# Substituting residues in an antibody against a DJ-1/PfpI protein

The target is a DJ-1/PfpI domain-containing protein from Lactobacillaceae.

Target sequence: MKQVVFVMLDEYADWEGAYLSSMLNQSDGWEVKTASVRKKVVPIGGFHTVTDLTLDQISSDIDLLILIGGNSWNIENTELKQLIGQRLDNNQSVGAICGADRLSSKEWAIKQS

Starting antibody Fv, with each chain numbered sequentially: VH: EVQLVQSGAEVKKPGASVKVSCKASGYTFTEYDIYWVRQAPGQGLEWIGEIDTRDGDTNFNEKFKSRATLTVDTSTSTAYLELSSLRSEDTAVYYCARDYGDSYWGQGTLVTVSS VL: DIQMTQSPSSLSASVGDRVTITCKASQNISLALAWFQQKPGKAPKGLIRSADKLQSGVPSRFSGSGSGTDFTLTISSLQPEDFATYYCQQDTAYTITFGQGTKVEIK

A model of the two together, with the target as the first chain:
Amino acid sequence: MKQVVFVMLDEYADWEGAYLSSMLNQSDGWEVKTASVRKKVVPIGGFHTVTDLTLDQISSDIDLLILIGGNSWNIENTELKQLIGQRLDNNQSVGAICGADRLSSKEWAIKQS
Amino acid sequence: EVQLVQSGAEVKKPGASVKVSCKASGYTFTEYDIYWVRQAPGQGLEWIGEIDTRDGDTNFNEKFKSRATLTVDTSTSTAYLELSSLRSEDTAVYYCARDYGDSYWGQGTLVTVSS
Amino acid sequence: DIQMTQSPSSLSASVGDRVTITCKASQNISLALAWFQQKPGKAPKGLIRSADKLQSGVPSRFSGSGSGTDFTLTISSLQPEDFATYYCQQDTAYTITFGQGTKVEIK
Repeated sequence: MKQVVFVMLDEYADWEGAYLSSMLNQSDGWEVKTASVRKKVVPIGGFHTVTDLTLDQISSDIDLLILIGGNSWNIENTELKQLIGQRLDNNQSVGAICGADRLSSKEWAIKQS
Repeated sequence: EVQLVQSGAEVKKPGASVKVSCKASGYTFTEYDIYWVRQAPGQGLEWIGEIDTRDGDTNFNEKFKSRATLTVDTSTSTAYLELSSLRSEDTAVYYCARDYGDSYWGQGTLVTVSS
Repeated sequence: DIQMTQSPSSLSASVGDRVTITCKASQNISLALAWFQQKPGKAPKGLIRSADKLQSGVPSRFSGSGSGTDFTLTISSLQPEDFATYYCQQDTAYTITFGQGTKVEIK
């Protein structure tokens, strides 16, 4: 069972992860988890999204880390910065979807090392 | 210094209600959730519920959902647990605790329910 | 509902011993696992958060490990002040549950 974690900060772009998370969650062999700084976050679209984990609870051995863009995205979060850095140093997969106004046509990188 | 200071011990009769306060200091109250746990004499820890200090949204252990009410007063940085329809098995020490980051707990409030 | 099972329920040990306590979750909780110490008449005290992160002010003889469903608390050299009851806790978005506790007693 492979694991993907979607990082969704306050004012995240609700549409940016929706398609990919839906496809992965419906796929055999994938488990979708969500993470943020708190248990509840509010995207640009105003829904109340309950996440599975906080950022410091994301395992280092997950298969894929997806960073969802939005209005609050920054790299000042020390735990997230460390997690991204460790994954890049270990050639582990990180994808990013950026832009609050972007449609799903924007390409993003999923890297396998 | 992060502190959670709880109200004093209570003695109640069956069927009554109790309201326990938890005053936070030393941090920004609305940046962390507050959860409540109880411990009956000689027993383990049992989660009651959790409250989002920003907007008062709550989540409860199903066992307590019908009898427990959690509230916050952000102007005083205080969280409250109210437990109604008390029974003798509700005799316990009740704790508040801060969620996220390093763990901080209140000193506990003994609630004794006896006839 | 996520159940947390600790092993052992109690143990006897001497000062200087290496002590290992395990905690098993009924489903994958990633690193959403914390360890607490409680002495009689006192509130629980946080030791480890996020499975392996030592809390501020906690002695380095305490360590945590594990991910997913199987977690371990280790005390590398037991001290007199370490005789207490230890609890694991899972803390996910929907629920908080505790293990039943492990009492560490002086031999």

All structures here come from models, and all effects on binding are predicted from them rather than measured.

## Step 1: Light L31->W and light A93->Y

This variant's engagement with the target likely fades. In CDR-L1, L31 shares a backbone hydrogen bond with target Q57 and rests against Q57, I58 and S59. Tryptophan reaches target Q3, L53 and I62 but loses that bond. In CDR-L3, Y93 adds packing against target K39, K40 and V50. The lost bond may outweigh these gains, though either substitution could be responsible. The starting design remains the template.

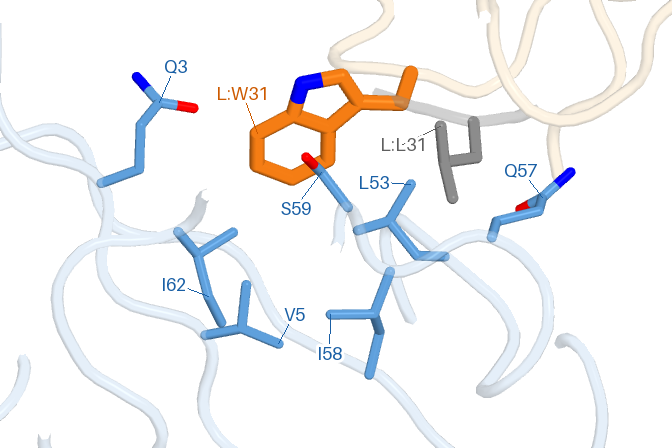
Light L31->W, with the old side chain in gray, the new in orange, and target residues including Q57, I58 and S59 in blue. Throughout, dashed lines are the polar contacts of just the one model drawn; the text counts only contacts that most of the models share.

## Step 2: Heavy E50->Y

If the binder takes on heavy E50->Y, its engagement will likely be impaired. This CDR-H2 glutamate forms a salt bridge with target K39. Neutral tyrosine cannot replace that pairing, and it lies against target R38 as the antibody adopts a different pose.

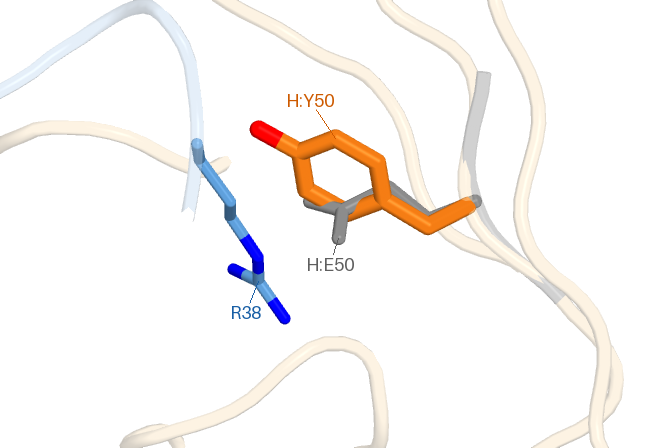
Heavy E50->Y beside target R38, with the old binder overlaid on the new pose.

## Step 3: Heavy E31->R

Against the template, heavy E31->R is predicted to bind far more weakly. This CDR-H1 residue hydrogen-bonds to target R38 through its backbone, and the variant has no reliable placement. Arginine could make the same bond, so repulsion from the target's basic R38–K40 loop is a plausible cause.

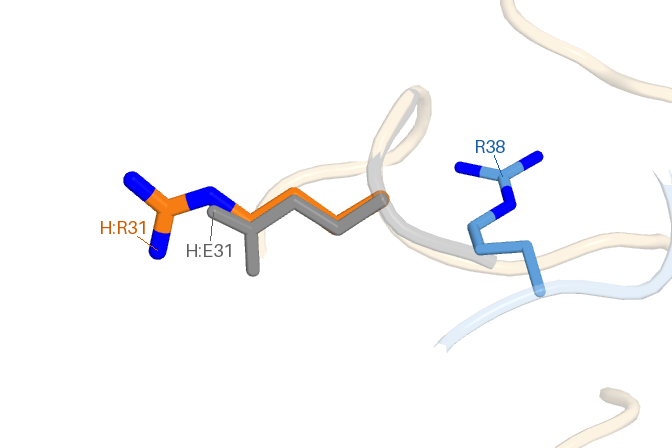
Heavy E31->R near target R38, overlaid on the template's pose.

## Step 4: Heavy T53->Y

Engagement likely weakens with heavy T53->Y. The CDR-H2 threonine only grazes target R38, and tyrosine finds no lasting partner. Among other losses, heavy T30 gives up its backbone bond to R38, suggesting that the ring disturbs its neighbors.

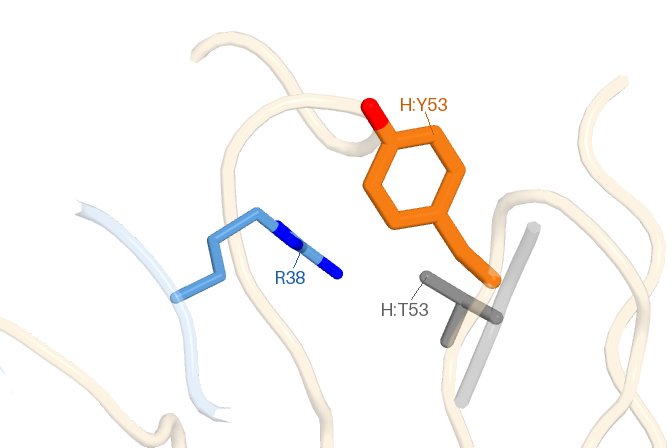
Heavy T53->Y next to target R38.

## Step 5: Light D91->F

With light D91->F, engagement will likely be severely impaired. The CDR-L3 aspartate pairs with target K39 and makes a backbone hydrogen bond to target Q57. Phenylalanine removes the charge and adds considerable bulk, and no convincing complex emerges.

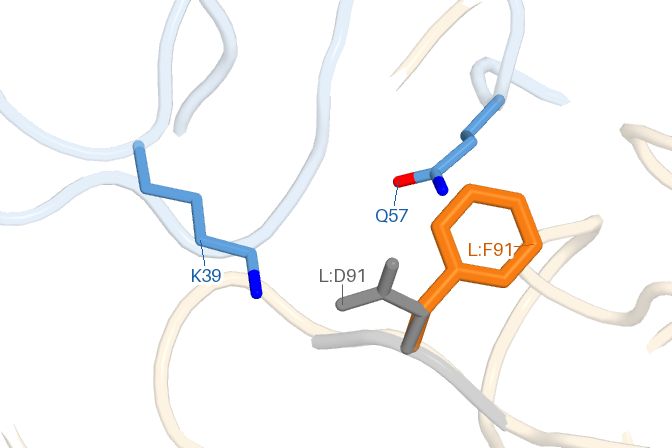
Light D91->F with target K39 and Q57, overlaid on the template's pose.

## Step 6: Light A32->P

Light A32->P is expected to bind much more weakly than the template. The small CDR-L1 alanine nestles against target Q57. With proline the binding arrangement becomes uncertain, perhaps because its ring crowds that spot or bends the loop.

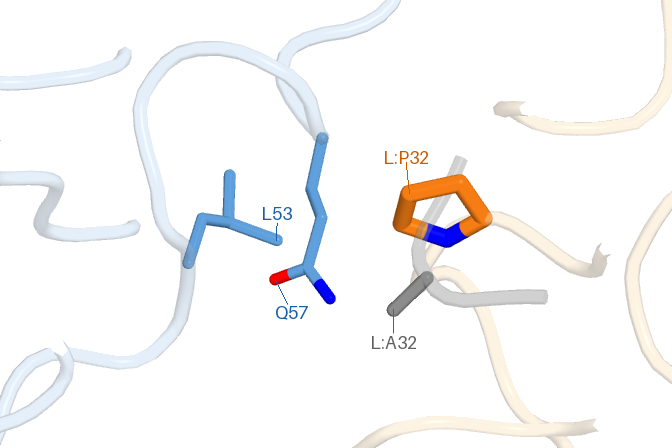
Light A32->P beside target L53 and Q57.

## Step 7: Heavy E31->D and light A32->L

This pair's engagement likely fades sharply, and the model cannot place the antibody with confidence. Aspartate keeps the negative charge near target R38, whereas leucine needs more room than alanine against target Q57. Crowding is the more natural suspect, but neither substitution is tested alone.

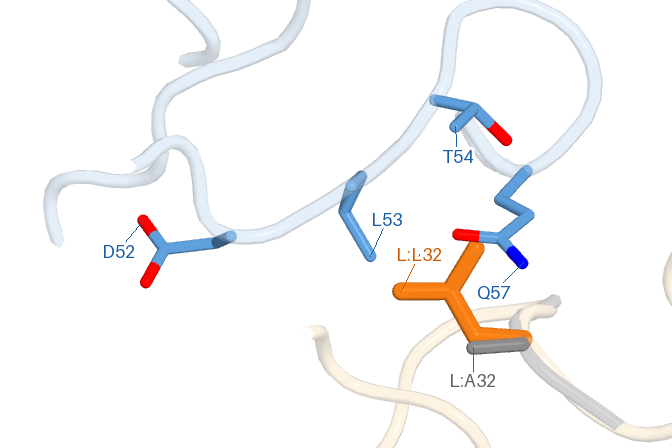
Light A32->L near target D52, L53, T54 and Q57, overlaid on the template's pose.

## Step 8: Heavy D33->Y and heavy D99->Q

If the binder takes on both, its engagement will likely be greatly impaired. D33 in CDR-H1 forms a salt bridge with target R38, and D99 in CDR-H3 with target K39. Both replacements are neutral and no dependable pose remains, suggesting that at least one acid is an anchor.

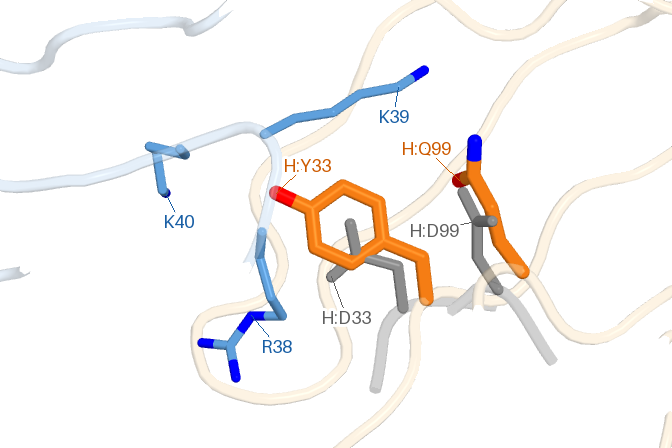
Heavy D33->Y and D99->Q with target R38, K39 and K40.

## Step 9: Heavy R54->D and heavy D55->E

Compared with the template, this CDR-H2 variant is predicted to bind more weakly. Despite sitting near like charges, R54 packs against target R38 and hydrogen-bonds to the backbone of target K40. Aspartate looks a better charge match but holds no steady contact. Meanwhile, E55 loses D55's salt bridge to K40 and merely brushes target H48.

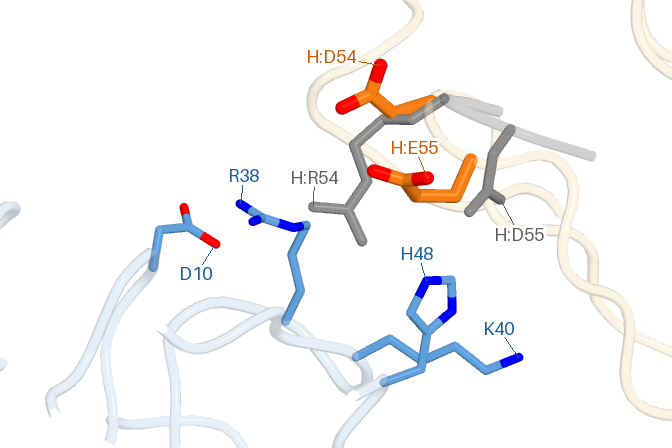
Heavy R54->D and D55->E with target D10, R38, K40 and H48.

## Step 10: Light A32->N

Engagement likely drops steeply with light A32->N, and no trustworthy pose replaces alanine's fit against target Q57. Proline, leucine and asparagine differ in chemistry but are all larger than alanine, which points to limited space.

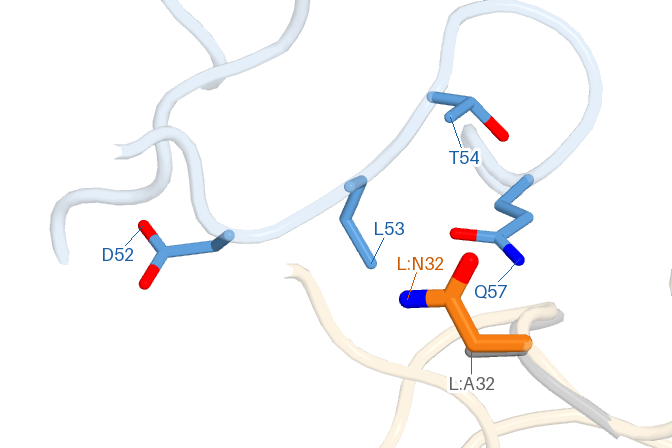
Light A32->N near target D52, L53, T54 and Q57, overlaid on the template's pose.

## Step 11: Heavy R54->Q

With heavy R54->Q, engagement will likely suffer badly. Glutamine hardly reaches target R38 and loses the bond to target K40's backbone, so arginine's contacts seem worth its charge repulsion. The contacts do not explain why this loss exceeds that of step 9.

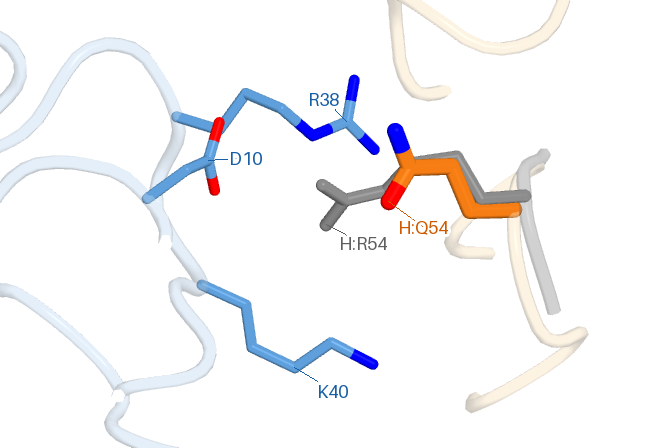
Heavy R54->Q among target D10, R38 and K40.

## Step 12: Light D91->A and light A93->G

This variant is predicted to bind more tightly than the template. A91 gives up the salt bridge to target K39 and the bond to target Q57. However, G93 forms a backbone-to-backbone hydrogen bond with target D52, which alanine only skimmed. Light N28 gains bonds to target E31 and K33, while light S67 loses one to target S59.

A smaller, more flexible CDR-L3 may settle more comfortably, though the credit belongs to the pair. Tolerance of alanine also hints that bulk was the trouble in step 5. This variant becomes the template.

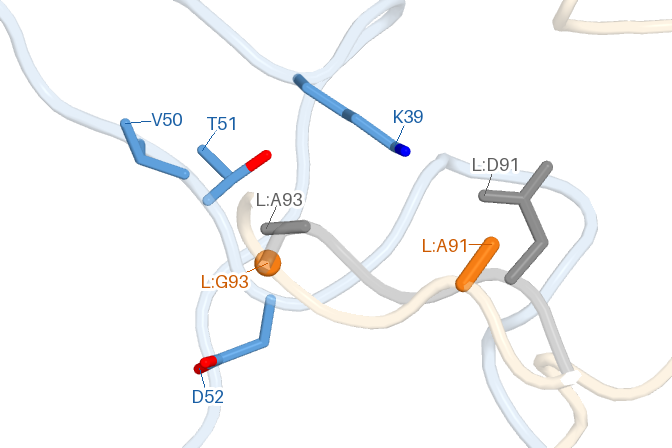
Light D91->A and A93->G with target K39, V50, T51 and D52.

## Step 13: Light S30->Y

The light S30->Y variant's engagement likely remains steady. This CDR-L1 serine touches target L53 and bonds to the backbones of target Q57 and S59. Tyrosine trades those bonds for broader packing and a hydrogen bond to target E31, while light N28 loses contacts with target E31 and K33. The changes appear to cancel, and the template keeps serine.

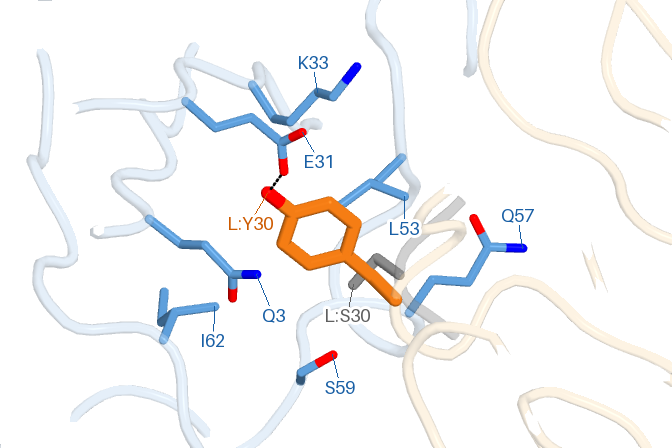
Light S30->Y with target residues including E31, K33, L53 and Q57.

## Step 14: Light S30->W

If the binder takes on light S30->W, engagement will likely be strongly impaired. Tryptophan lies against target E31, K33 and L53 and sacrifices the same contacts as tyrosine. It lacks tyrosine's hydrogen bond and its packing against target Q3 and I62, which may leave those losses uncompensated.

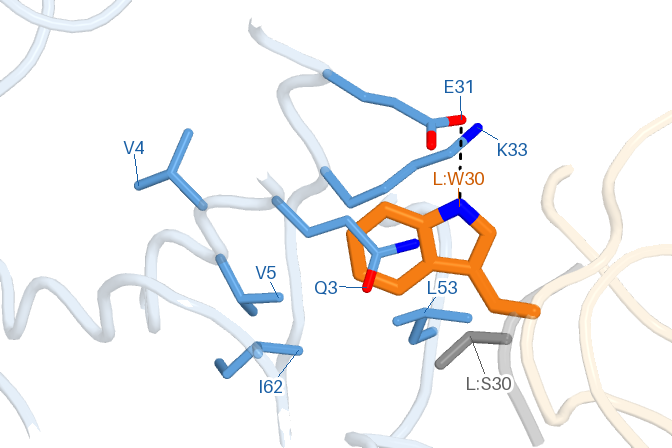
Light S30->W with target residues including E31, K33 and L53.

## Step 15: Heavy D52->T and light A91->D

Relative to the template, this variant is expected to bind far more weakly. Light D91 regains its salt bridge to target K39, but threonine in CDR-H2 drops those to target R38 and K40. Heavy E31 also loses its backbone bond to R38. The cost could come from removing one acid, restoring the other, or both.

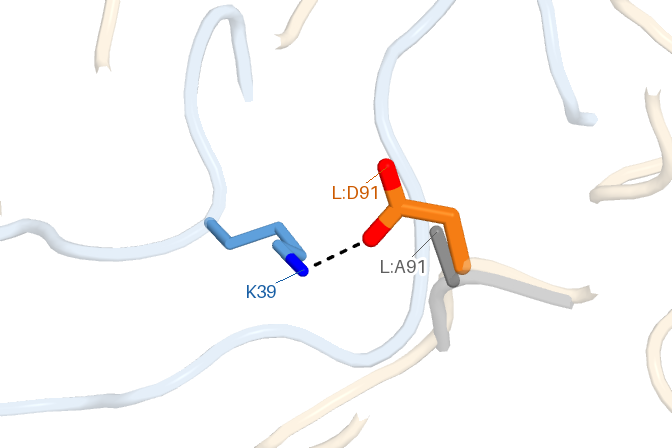
Light A91->D beside target K39.

## Step 16: Heavy E50->Y

On the current template, engagement likely intensifies with heavy E50->Y. Tyrosine gives up the salt bridge and scarcely meets target K39, yet light A91 and G93 gain backbone bonds to that lysine, and light Y94 packs against it. Salt bridges from heavy D52 to target K40 and from heavy R54 to target D10 disappear.

The same substitution is unfavorable in step 2, so the altered CDR-L3 may be what lets K39 find new partners. The tyrosine is kept.

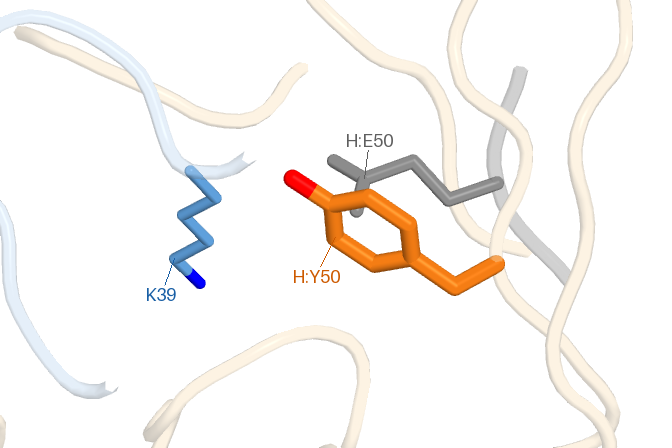
Heavy E50->Y beside target K39.

## What the target wants

The best design carries light D91->A, light A93->G and heavy E50->Y. It is predicted to bind far better than the start, with a confidently modeled interface.

Final sequence: VH: EVQLVQSGAEVKKPGASVKVSCKASGYTFTEYDIYWVRQAPGQGLEWIGYIDTRDGDTNFNEKFKSRATLTVDTSTSTAYLELSSLRSEDTAVYYCARDYGDSYWGQGTLVTVSS VL: DIQMTQSPSSLSASVGDRVTITCKASQNISLALAWFQQKPGKAPKGLIRSADKLQSGVPSRFSGSGSGTDFTLTISSLQPEDFATYYCQQATGYTITFGQGTKVEIK

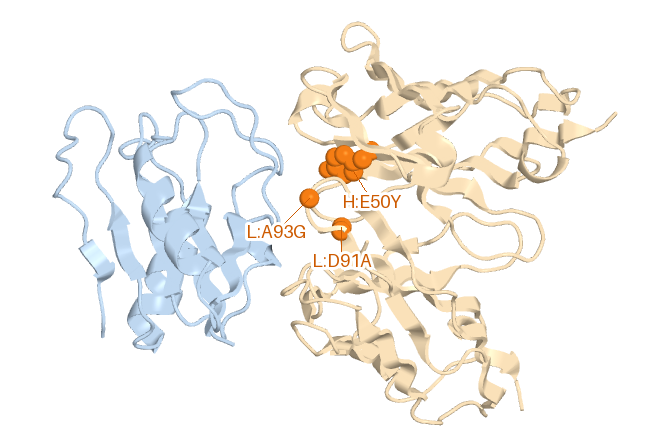
The final complex, with the target in pale blue, the binder in pale orange and the substituted side chains as orange spheres.

The predictions favor acids around the target's basic loop: heavy D33 and D52 for R38, heavy D99 for K39, and heavy D55 and D57 for K40. Heavy Y100 and R54 add packing and bonds to the loop's backbone. Target K39 needs fewer acids than it starts with, apparently provided that small residues at light 91 and 93 offer backbone bonds, with light Y94 alongside.

Near target Q57, the models favor alanine at light 32, light L31 with its backbone bond intact, and serine or tyrosine at light 30. They disfavor arginine at heavy 31, replacing heavy R54, enlarging light A32, tryptophan at light 30, and aromatic bulk at heavy 53 or light 91.